Scientist: What is the target, and where does the binder sit on it?

Colleague: It is an Hpt domain-containing protein from Alphaproteobacteria. The binder, a nanobody, sits on a largely helical surface with a hydrophobic middle and charged residues around it. All structures and outcomes here are model predictions, not experimental results.

Scientist: The target sequence is METKAKLRITIDKDLEDIVPGYLENREKDVILLPQAIRENNFDSLKMIGHRMKGSGAGYGFQQISDIGNSIEQAAAIQDLATIRDCLDQLIDYLGKIEVVYE

The starting nanobody is EVQLAESGGGLVEPGGSLRLSCAASGRNFSVVIMGWGRQAPGKQRELVATIGLAGTKYYVDSVKGRFTISRDNAKNTVYLQMNSLKPEDTAVYYCNAVAVNVNGELLDSWGQGTQVTVSS

Structure prediction before any mutation:
Amino acid sequence: METKAKLRITIDKDLEDIVPGYLENREKDVILLPQAIRENNFDSLKMIGHRMKGSGAGYGFQQISDIGNSIEQAAAIQDLATIRDCLDQLIDYLGKIEVVYE
Amino acid sequence: EVQLAESGGGLVEPGGSLRLSCAASGRNFSVVIMGWGRQAPGKQRELVATIGLAGTKYYVDSVKGRFTISRDNAKNTVYLQMNSLKPEDTAVYYCNAVAVNVNGELLDSWGQGTQVTVSS
Repeated sequence: METKAKLRITIDKDLEDIVPGYLENREKDVILLPQAIRENNFDSLKMIGHRMKGSGAGYGFQQISDIGNSIEQAAAIQDLATIRDCLDQLIDYLGKIEVVYE
Repeated sequence: EVQLAESGGGLVEPGGSLRLSCAASGRNFSVVIMGWGRQAPGKQRELVATIGLAGTKYYVDSVKGRFTISRDNAKNTVYLQMNSLKPEDTAVYYCNAVAVNVNGELLDSWGQGTQVTVSS
């Protein structure tokens, strides 16, 4: 039942006070995305995707940037199926990361 | 539907420790936030601690430094390590989970509660 792999992400200790708040906001995105999908709110979906795309890599979370880009592009063509897949990827990613400060 | 199974409550002396656990079970959902609330007799339920999917934690001020929340995402299980217990910690402790189902609906579920009693 244990996961086969945890994804250890090593982050500069100077960011220790910032990264938890950043990740909390990504957990809020997991809550917001289903609502926007259900409402066909593509403007909100683009906005959520855009902020994920622009922020993840800078904090050491490249996969968040990649997922955000996919959400933004899918929202632009109203591809809800792809956005649902991205939500699943985000949930999986957030659930397996282990942040270590050095 | 999210089903929550709590355990670990009991009677302890002041200064003692207890560890609560709660497993979320069911199908067709992903648990995003897990946590604990408590309700003392005659009071409203208050949130005690939460832990998000990525491990971000919240504690109410009265328990900071004494309680530690953790979760095992593979088991959908949350734990509350309660150290340095005080009589004012006496309450029924309720497990909480916020989940997203396959239809995109948010589910906010509470367990049936487990009694924690701290007395000399």

Numbering runs sequentially along each chain, without an antibody scheme. What touches what at the start?

Colleague: In the binder's CDR2, L53, A54 and T56 hydrogen-bond to target E27 and pack against its neighbors on the surface. In CDR1, S30 meets target I91 and V32 meets target V30. CDR3 reaches target I31, P34, Q35 and R38, while framework N73 hydrogen-bonds to the backbone of target G95. Each step is compared with the reference, the best design up to that point.

Scientist: How does S30A in CDR1 fare?

Colleague: It comes out ahead in the prediction and becomes the reference. Both side chains rest on target I91, and dropping the hydroxyl plausibly suits that nonpolar neighbor. Binder A54 and T56 also gain packing against target E27.

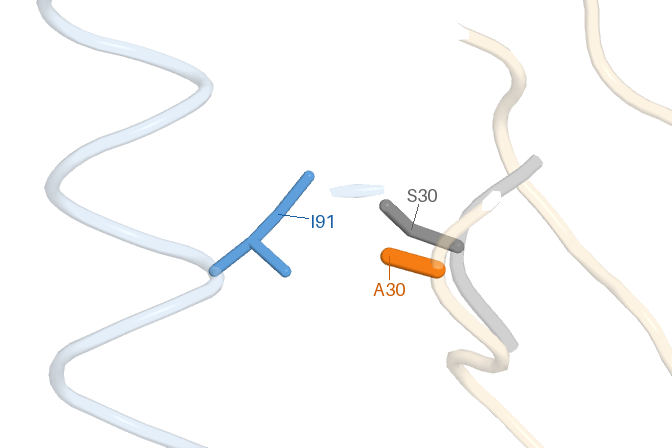
S30A beside target I91, with the old side chain in gray, the new one in orange and target residues in blue. Each close-up shows one of several predicted models, with close polar atoms joined by dashes; the text counts only contacts that most of the models share.

Scientist: What about G52M with T56E, both in CDR2?

Colleague: The pair is strongly disfavored by the calculation, which finds no reliable placement for the binder. In the reference, G52 grazes target E27, while T56 hydrogen-bonds to it and packs against target P20, L23 and E24. Methionine may crowd the loop, and glutamate may be repelled by the target's acids, but their effects cannot be separated.

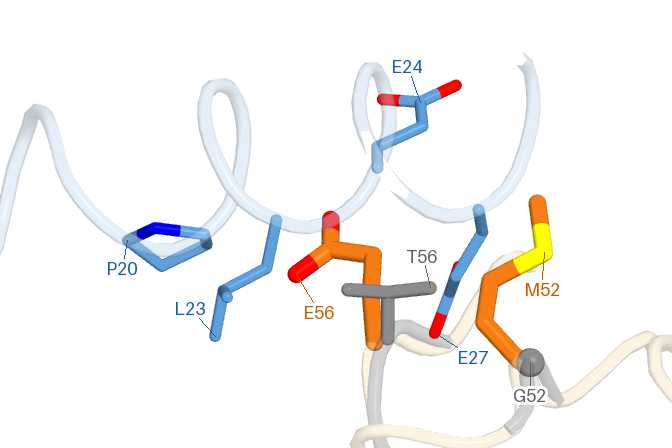
G52M and T56E overlaid on the reference pose, with target P20, L23, E24 and E27.

Scientist: And L53W, in the same loop?

Colleague: It comes out far behind in the prediction, with no trustworthy pose. The leucine lies against target I91, L94 and G95 while its backbone hydrogen-bonds to target E27. Tryptophan is hydrophobic too, but its broad, rigid ring system may not fit while the backbone holds that position.

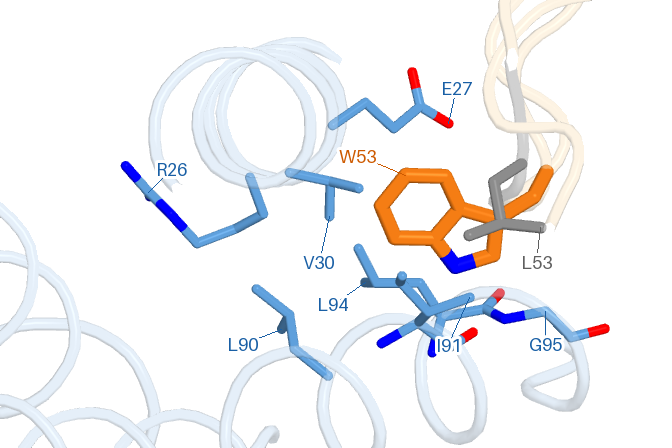
L53W overlaid on the reference pose, with target E27, V30, I91, L94 and G95.

Scientist: What happens with A54P and T56N together in CDR2?

Colleague: The modelled interface deteriorates sharply, leaving the binder's position uncertain. A54 normally packs against target L23, E27 and L94 and makes a backbone hydrogen bond to E27. Proline has no amide hydrogen to donate, and asparagine changes the shape of the neighboring hydrogen-bond partner at 56. Either could be responsible.

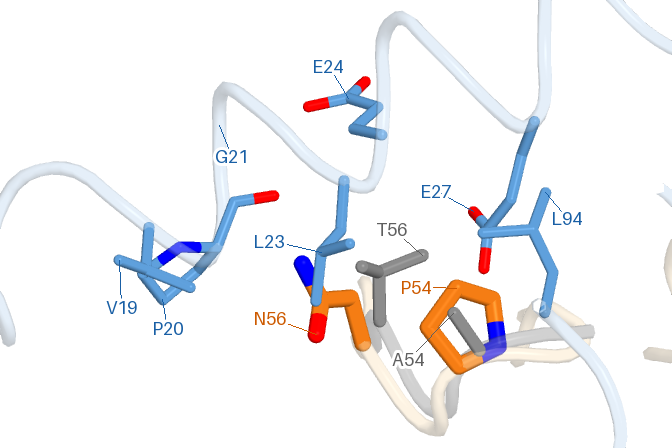
A54P and T56N overlaid on the reference pose, with target P20, L23, E24, E27 and L94.

Scientist: How does the binder take L53Y?

Colleague: It is predicted to bind much more weakly, and no dependable pose emerges. Tyrosine brings a ring and a polar tip to where leucine packs against target I91, L94 and G95. Together with the tryptophan result, this suggests a spot that is selective about shape.

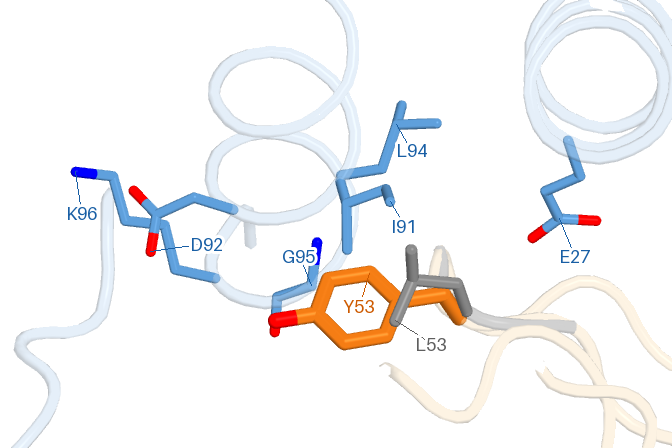
L53Y overlaid on the reference pose, with target E27, I91, L94 and G95.

Scientist: What does Y58L, further along CDR2, do?

Colleague: It comes out behind in the prediction. The tyrosine has no persistent contact with the target, whereas the leucine packs against target K28, I31 and L32. Those contacts belong to a different binder pose, however, so they are not simply additions to the existing interface. The reference keeps its tyrosine.

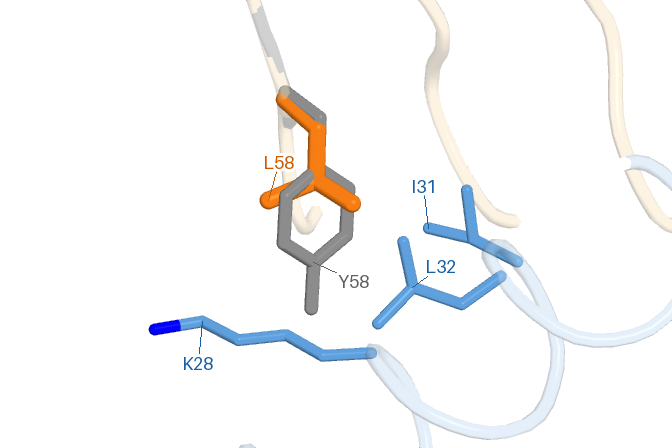
Y58L with the old binder overlaid on the new pose, beside target K28, I31 and L32.

Scientist: Suppose V32L in CDR1 is combined with V100L in CDR3?

Colleague: The calculation disfavors that heavily and cannot place the binder with confidence. In the reference, V32 rests on target V30 and I31, and V100 on target P34. Each leucine adds a carbon and moves the branch point outward. That may overfill a close fit, though this step cannot say at which position.

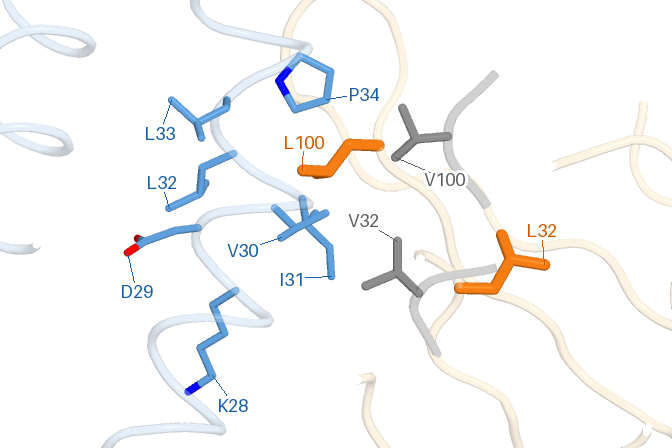
V32L and V100L overlaid on the reference pose, with target V30, I31 and P34.

Scientist: What about T56Y by itself?

Colleague: The modelled interface deteriorates badly, with no convincing pose. Threonine holds its hydroxyl near the backbone, where it hydrogen-bonds to target E27 and fits against target P20, L23 and E24. Tyrosine carries its hydroxyl at the far end of a ring, probably too far out to do the same job.

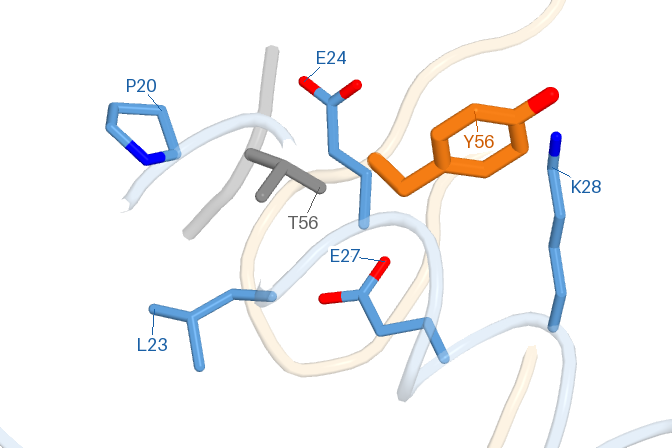
T56Y with target P20, L23, E24, E27 and K28.

Scientist: And T56S in CDR2 with G104A in CDR3?

Colleague: That design is predicted to bind much more tightly and becomes the reference, keeping S30A. Serine gives up threonine's packing on target P20, L23 and E27, but still touches E24, retains the hydrogen bond to E27 and adds another through its backbone. G104 only brushes target P34 and R38, whereas alanine packs against target P34 and I37.

Elsewhere, binder V32 gains packing on target I91, N73 on target G95, and the N103 backbone hydrogen-bonds to target R38. The smaller residue may let CDR2 settle while the added methyl fills a gap under CDR3, but neither edit can take the credit alone.

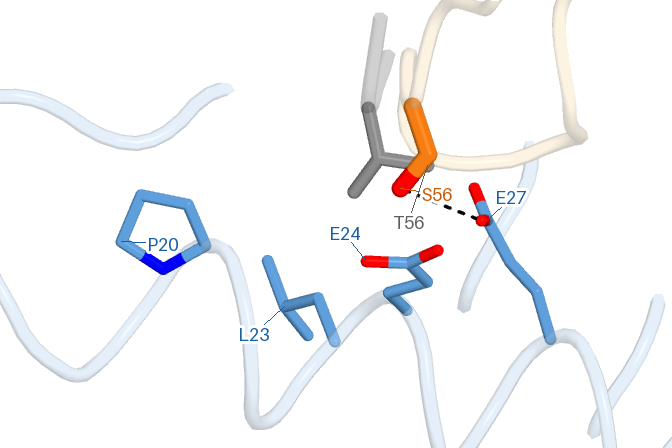
T56S with target P20, L23, E24 and E27.

Scientist: What if A30S now restores the original serine in CDR1?

Colleague: It comes out about level in the prediction, so the reference keeps alanine. Either residue packs against target I91. The earlier advantage of alanine seems to depend on the rest of the interface.

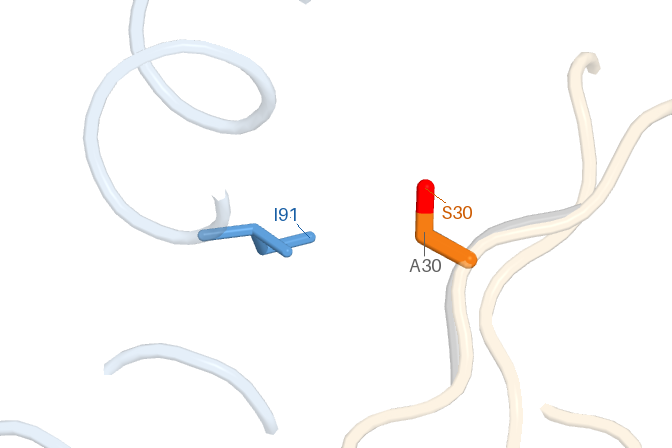
A30S beside target I91.

Scientist: How does V102E in CDR3 fare?

Colleague: It is disfavored by the calculation. The valine makes only glancing contact with target R84, and so does the glutamate. An acid near an arginine might be expected to form a salt bridge, but none appears. The contacts do not explain the loss.

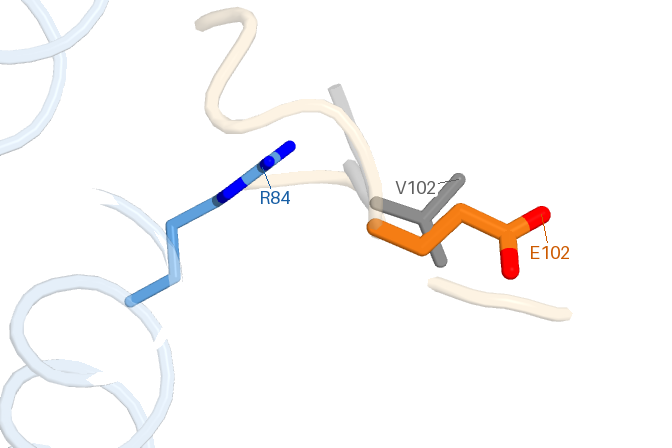
V102E beside target R84.

Scientist: What about V32L in CDR1 with N101D in CDR3?

Colleague: The pair comes out far behind in the prediction. V32 packs against target V30 and I91, and the N101 backbone hydrogen-bonds to target R84, but neither replacement keeps a stable contact. The pose shifts, separating binder A30 from target I91 and costing binder L53 and N73 their contacts with target G95. The disruption spreads well beyond the edited residues, and either edit could contribute.

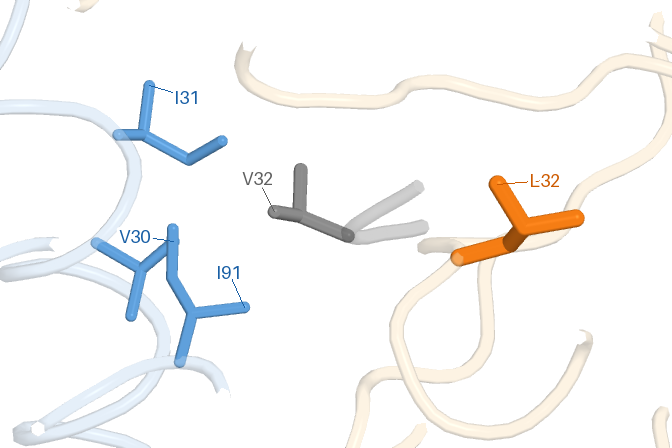
V32L with target V30, I31 and I91.

Scientist: And V32L paired with V102E?

Colleague: Binding is predicted to be far weaker, and the pose is unresolved. The edits replace one valine packed against target V30 and I91 and another at the fringe near target R84. V102E alone is a smaller setback, which suggests that the leucine adds to the damage.

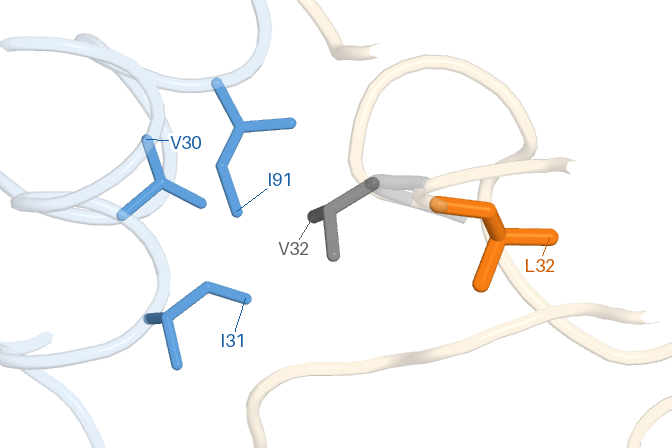
V32L overlaid on the reference pose, with target V30, I31 and I91.

Scientist: What does N101R do in CDR3?

Colleague: The calculation shows no real preference, and the reference stays. The hydrogen bond to target R84 survives, which makes sense for a bond made by the binder's backbone. Binder V100 gains packing on target I91, while binder E105 loses its salt bridge with target R38, and these changes may offset each other.

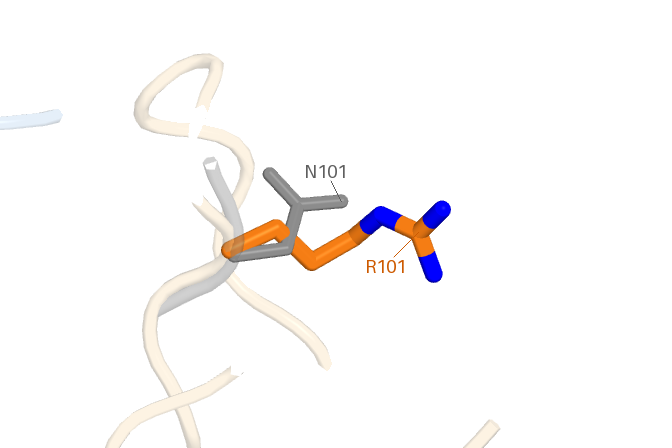
N101R, with no target residue close enough to be drawn.

Scientist: How about L53F in CDR2?

Colleague: The modelled interface deteriorates greatly. Phenylalanine packs against target V30, I91, L94 and G95, just as leucine does, but the backbone hydrogen bonds to target E27 from both 53 and S56 disappear. Binder A30 and V32 also lose target I91. New packing by binder V32 on target I31, V100 on I91 and A104 on R84 does not compensate. A ring here seems to displace the loop from its polar anchor, which would also fit tryptophan and tyrosine.

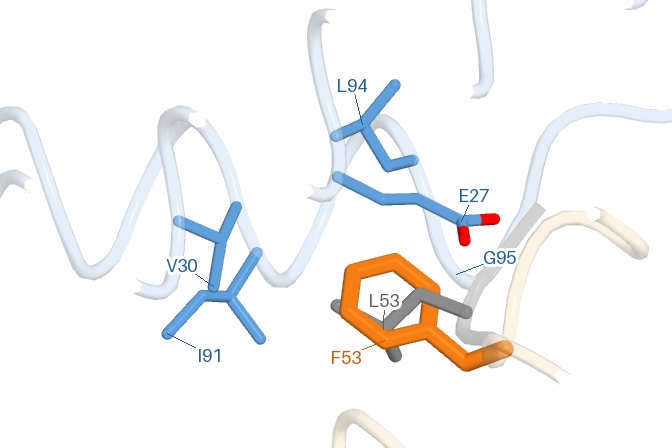
L53F with target E27, V30, I91, L94 and G95.

Scientist: What happens with V32L in CDR1 and Y58K in CDR2?

Colleague: That combination is strongly disfavored by the calculation. The leucine loses valine's hold on target V30 and I91, and the lysine only skims target E24 and K28, where tyrosine has no lasting contact. The pose shifts. Binder V31 and V100 now meet target I91 in place of A30, and binder L53 and N73 lose their contacts with target G95. The losses resemble those of V32L with N101D, pointing toward the shared edit.

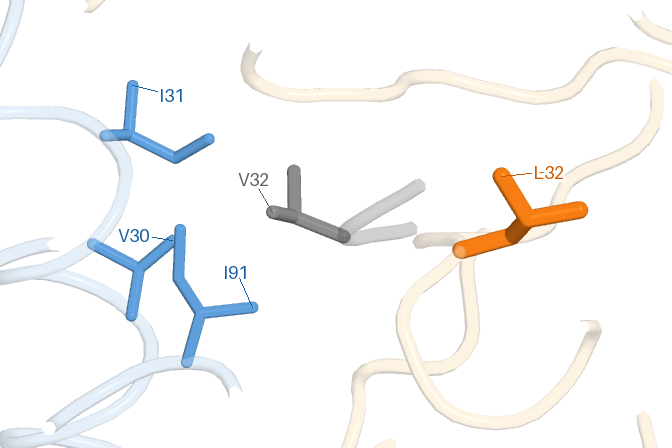
V32L with target V30, I31 and I91.

Scientist: And A30S together with V102E?

Colleague: They come out behind in the prediction. Serine still rests on target I91, but glutamate loses even valine's light touch on target R84. Binder V100 gains target I91, while S56 loses its backbone hydrogen bond to target E27. Given the two single edits, the glutamate is the likelier cause.

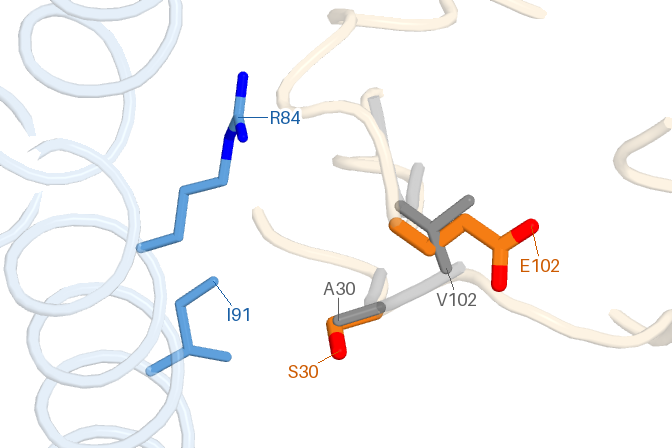
A30S and V102E with target I91 and R84.

Scientist: What does V32L do alone?

Colleague: It is predicted to bind much more weakly. The leucine fails to keep valine's packing on target V30 and I91. Again binder V31 and V100 pick up I91 while A30 loses it, and binder L53 and N73 lose their contacts with target G95. This edit is therefore enough for a large loss, so the pairs containing it say little about their other edits. The longer side chain probably cannot sit where the compact valine does.

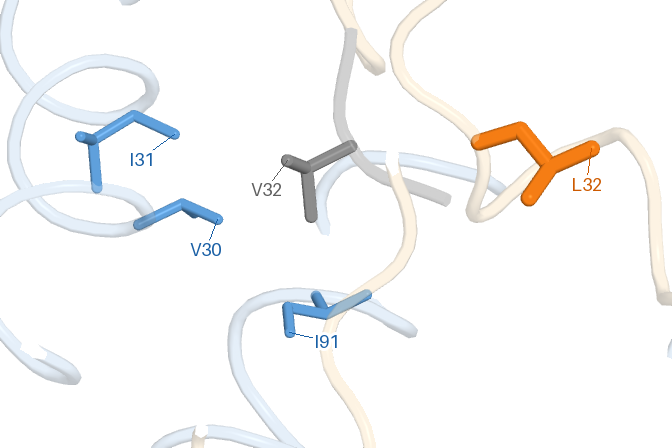
V32L with target V30, I31 and I91.

Scientist: And Y58K alone?

Colleague: The modelled interface is about as good as before, so the edit is not carried forward. Unlike tyrosine, lysine engages the target, forming a salt bridge with E24, and binder V100 gains packing on target I91. A salt bridge at the edge may barely repay the cost of displacing water and restraining a flexible side chain.

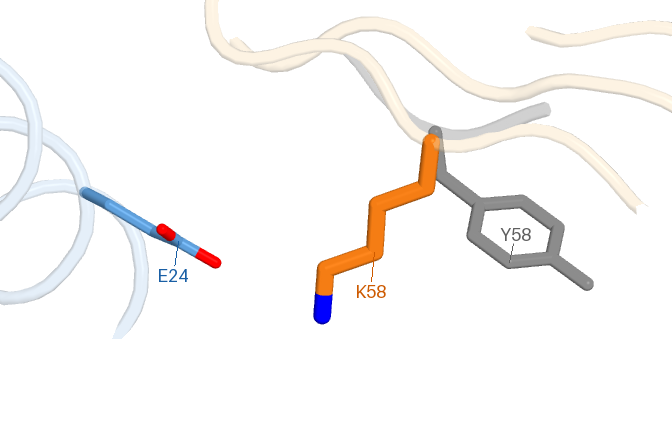
Y58K beside target E24.

Scientist: Which design is best overall?

Colleague: The one carrying S30A, T56S and G104A. It comes out far ahead of the start in the prediction, with a confidently modelled interface.

Its sequence is EVQLAESGGGLVEPGGSLRLSCAASGRNFAVVIMGWGRQAPGKQRELVATIGLAGSKYYVDSVKGRFTISRDNAKNTVYLQMNSLKPEDTAVYYCNAVAVNVNAELLDSWGQGTQVTVSS

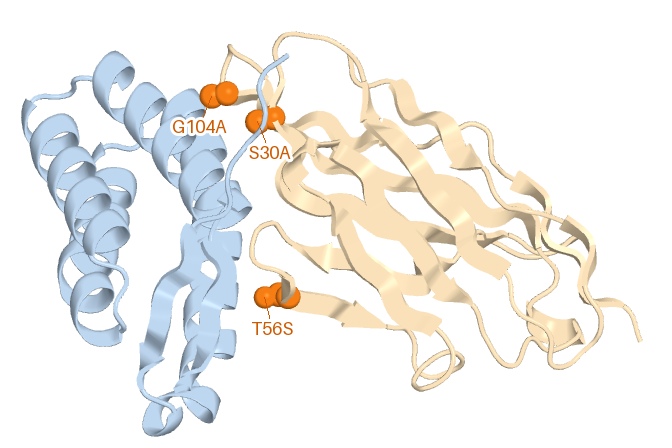
The whole final complex, with the target in pale blue, the binder in pale orange and the side chains that differ from the start as orange spheres.

Scientist: So what does this target want from a binder?

Colleague: The predictions favor a CDR2 that holds target E27 through the backbone of binder residues 53 to 56 and a short hydroxyl side chain at 56. They favor leucine at 53 and valine at 32 against the hydrophobic surface around target V30 and I91, with alanine or serine at 30. Framework N73 adds a hydrogen bond at target G95.

In CDR3, V100, A104 and L106 provide nonpolar packing around target P34, while the N101 backbone engages target R84, and N103 and E105 engage target R38. Serine at 56 and alanine at 104 are favored as a pair.

The calculation disfavors aromatic rings at 53, tyrosine at 56, leucine at 32 or 58, and glutamate at 102. Positive charge at 58 or 101 is tolerated without a gain. Overall, the predictions favor compact side chains that fit the hydrophobic surface while leaving the hydrogen bonds to target E27 intact.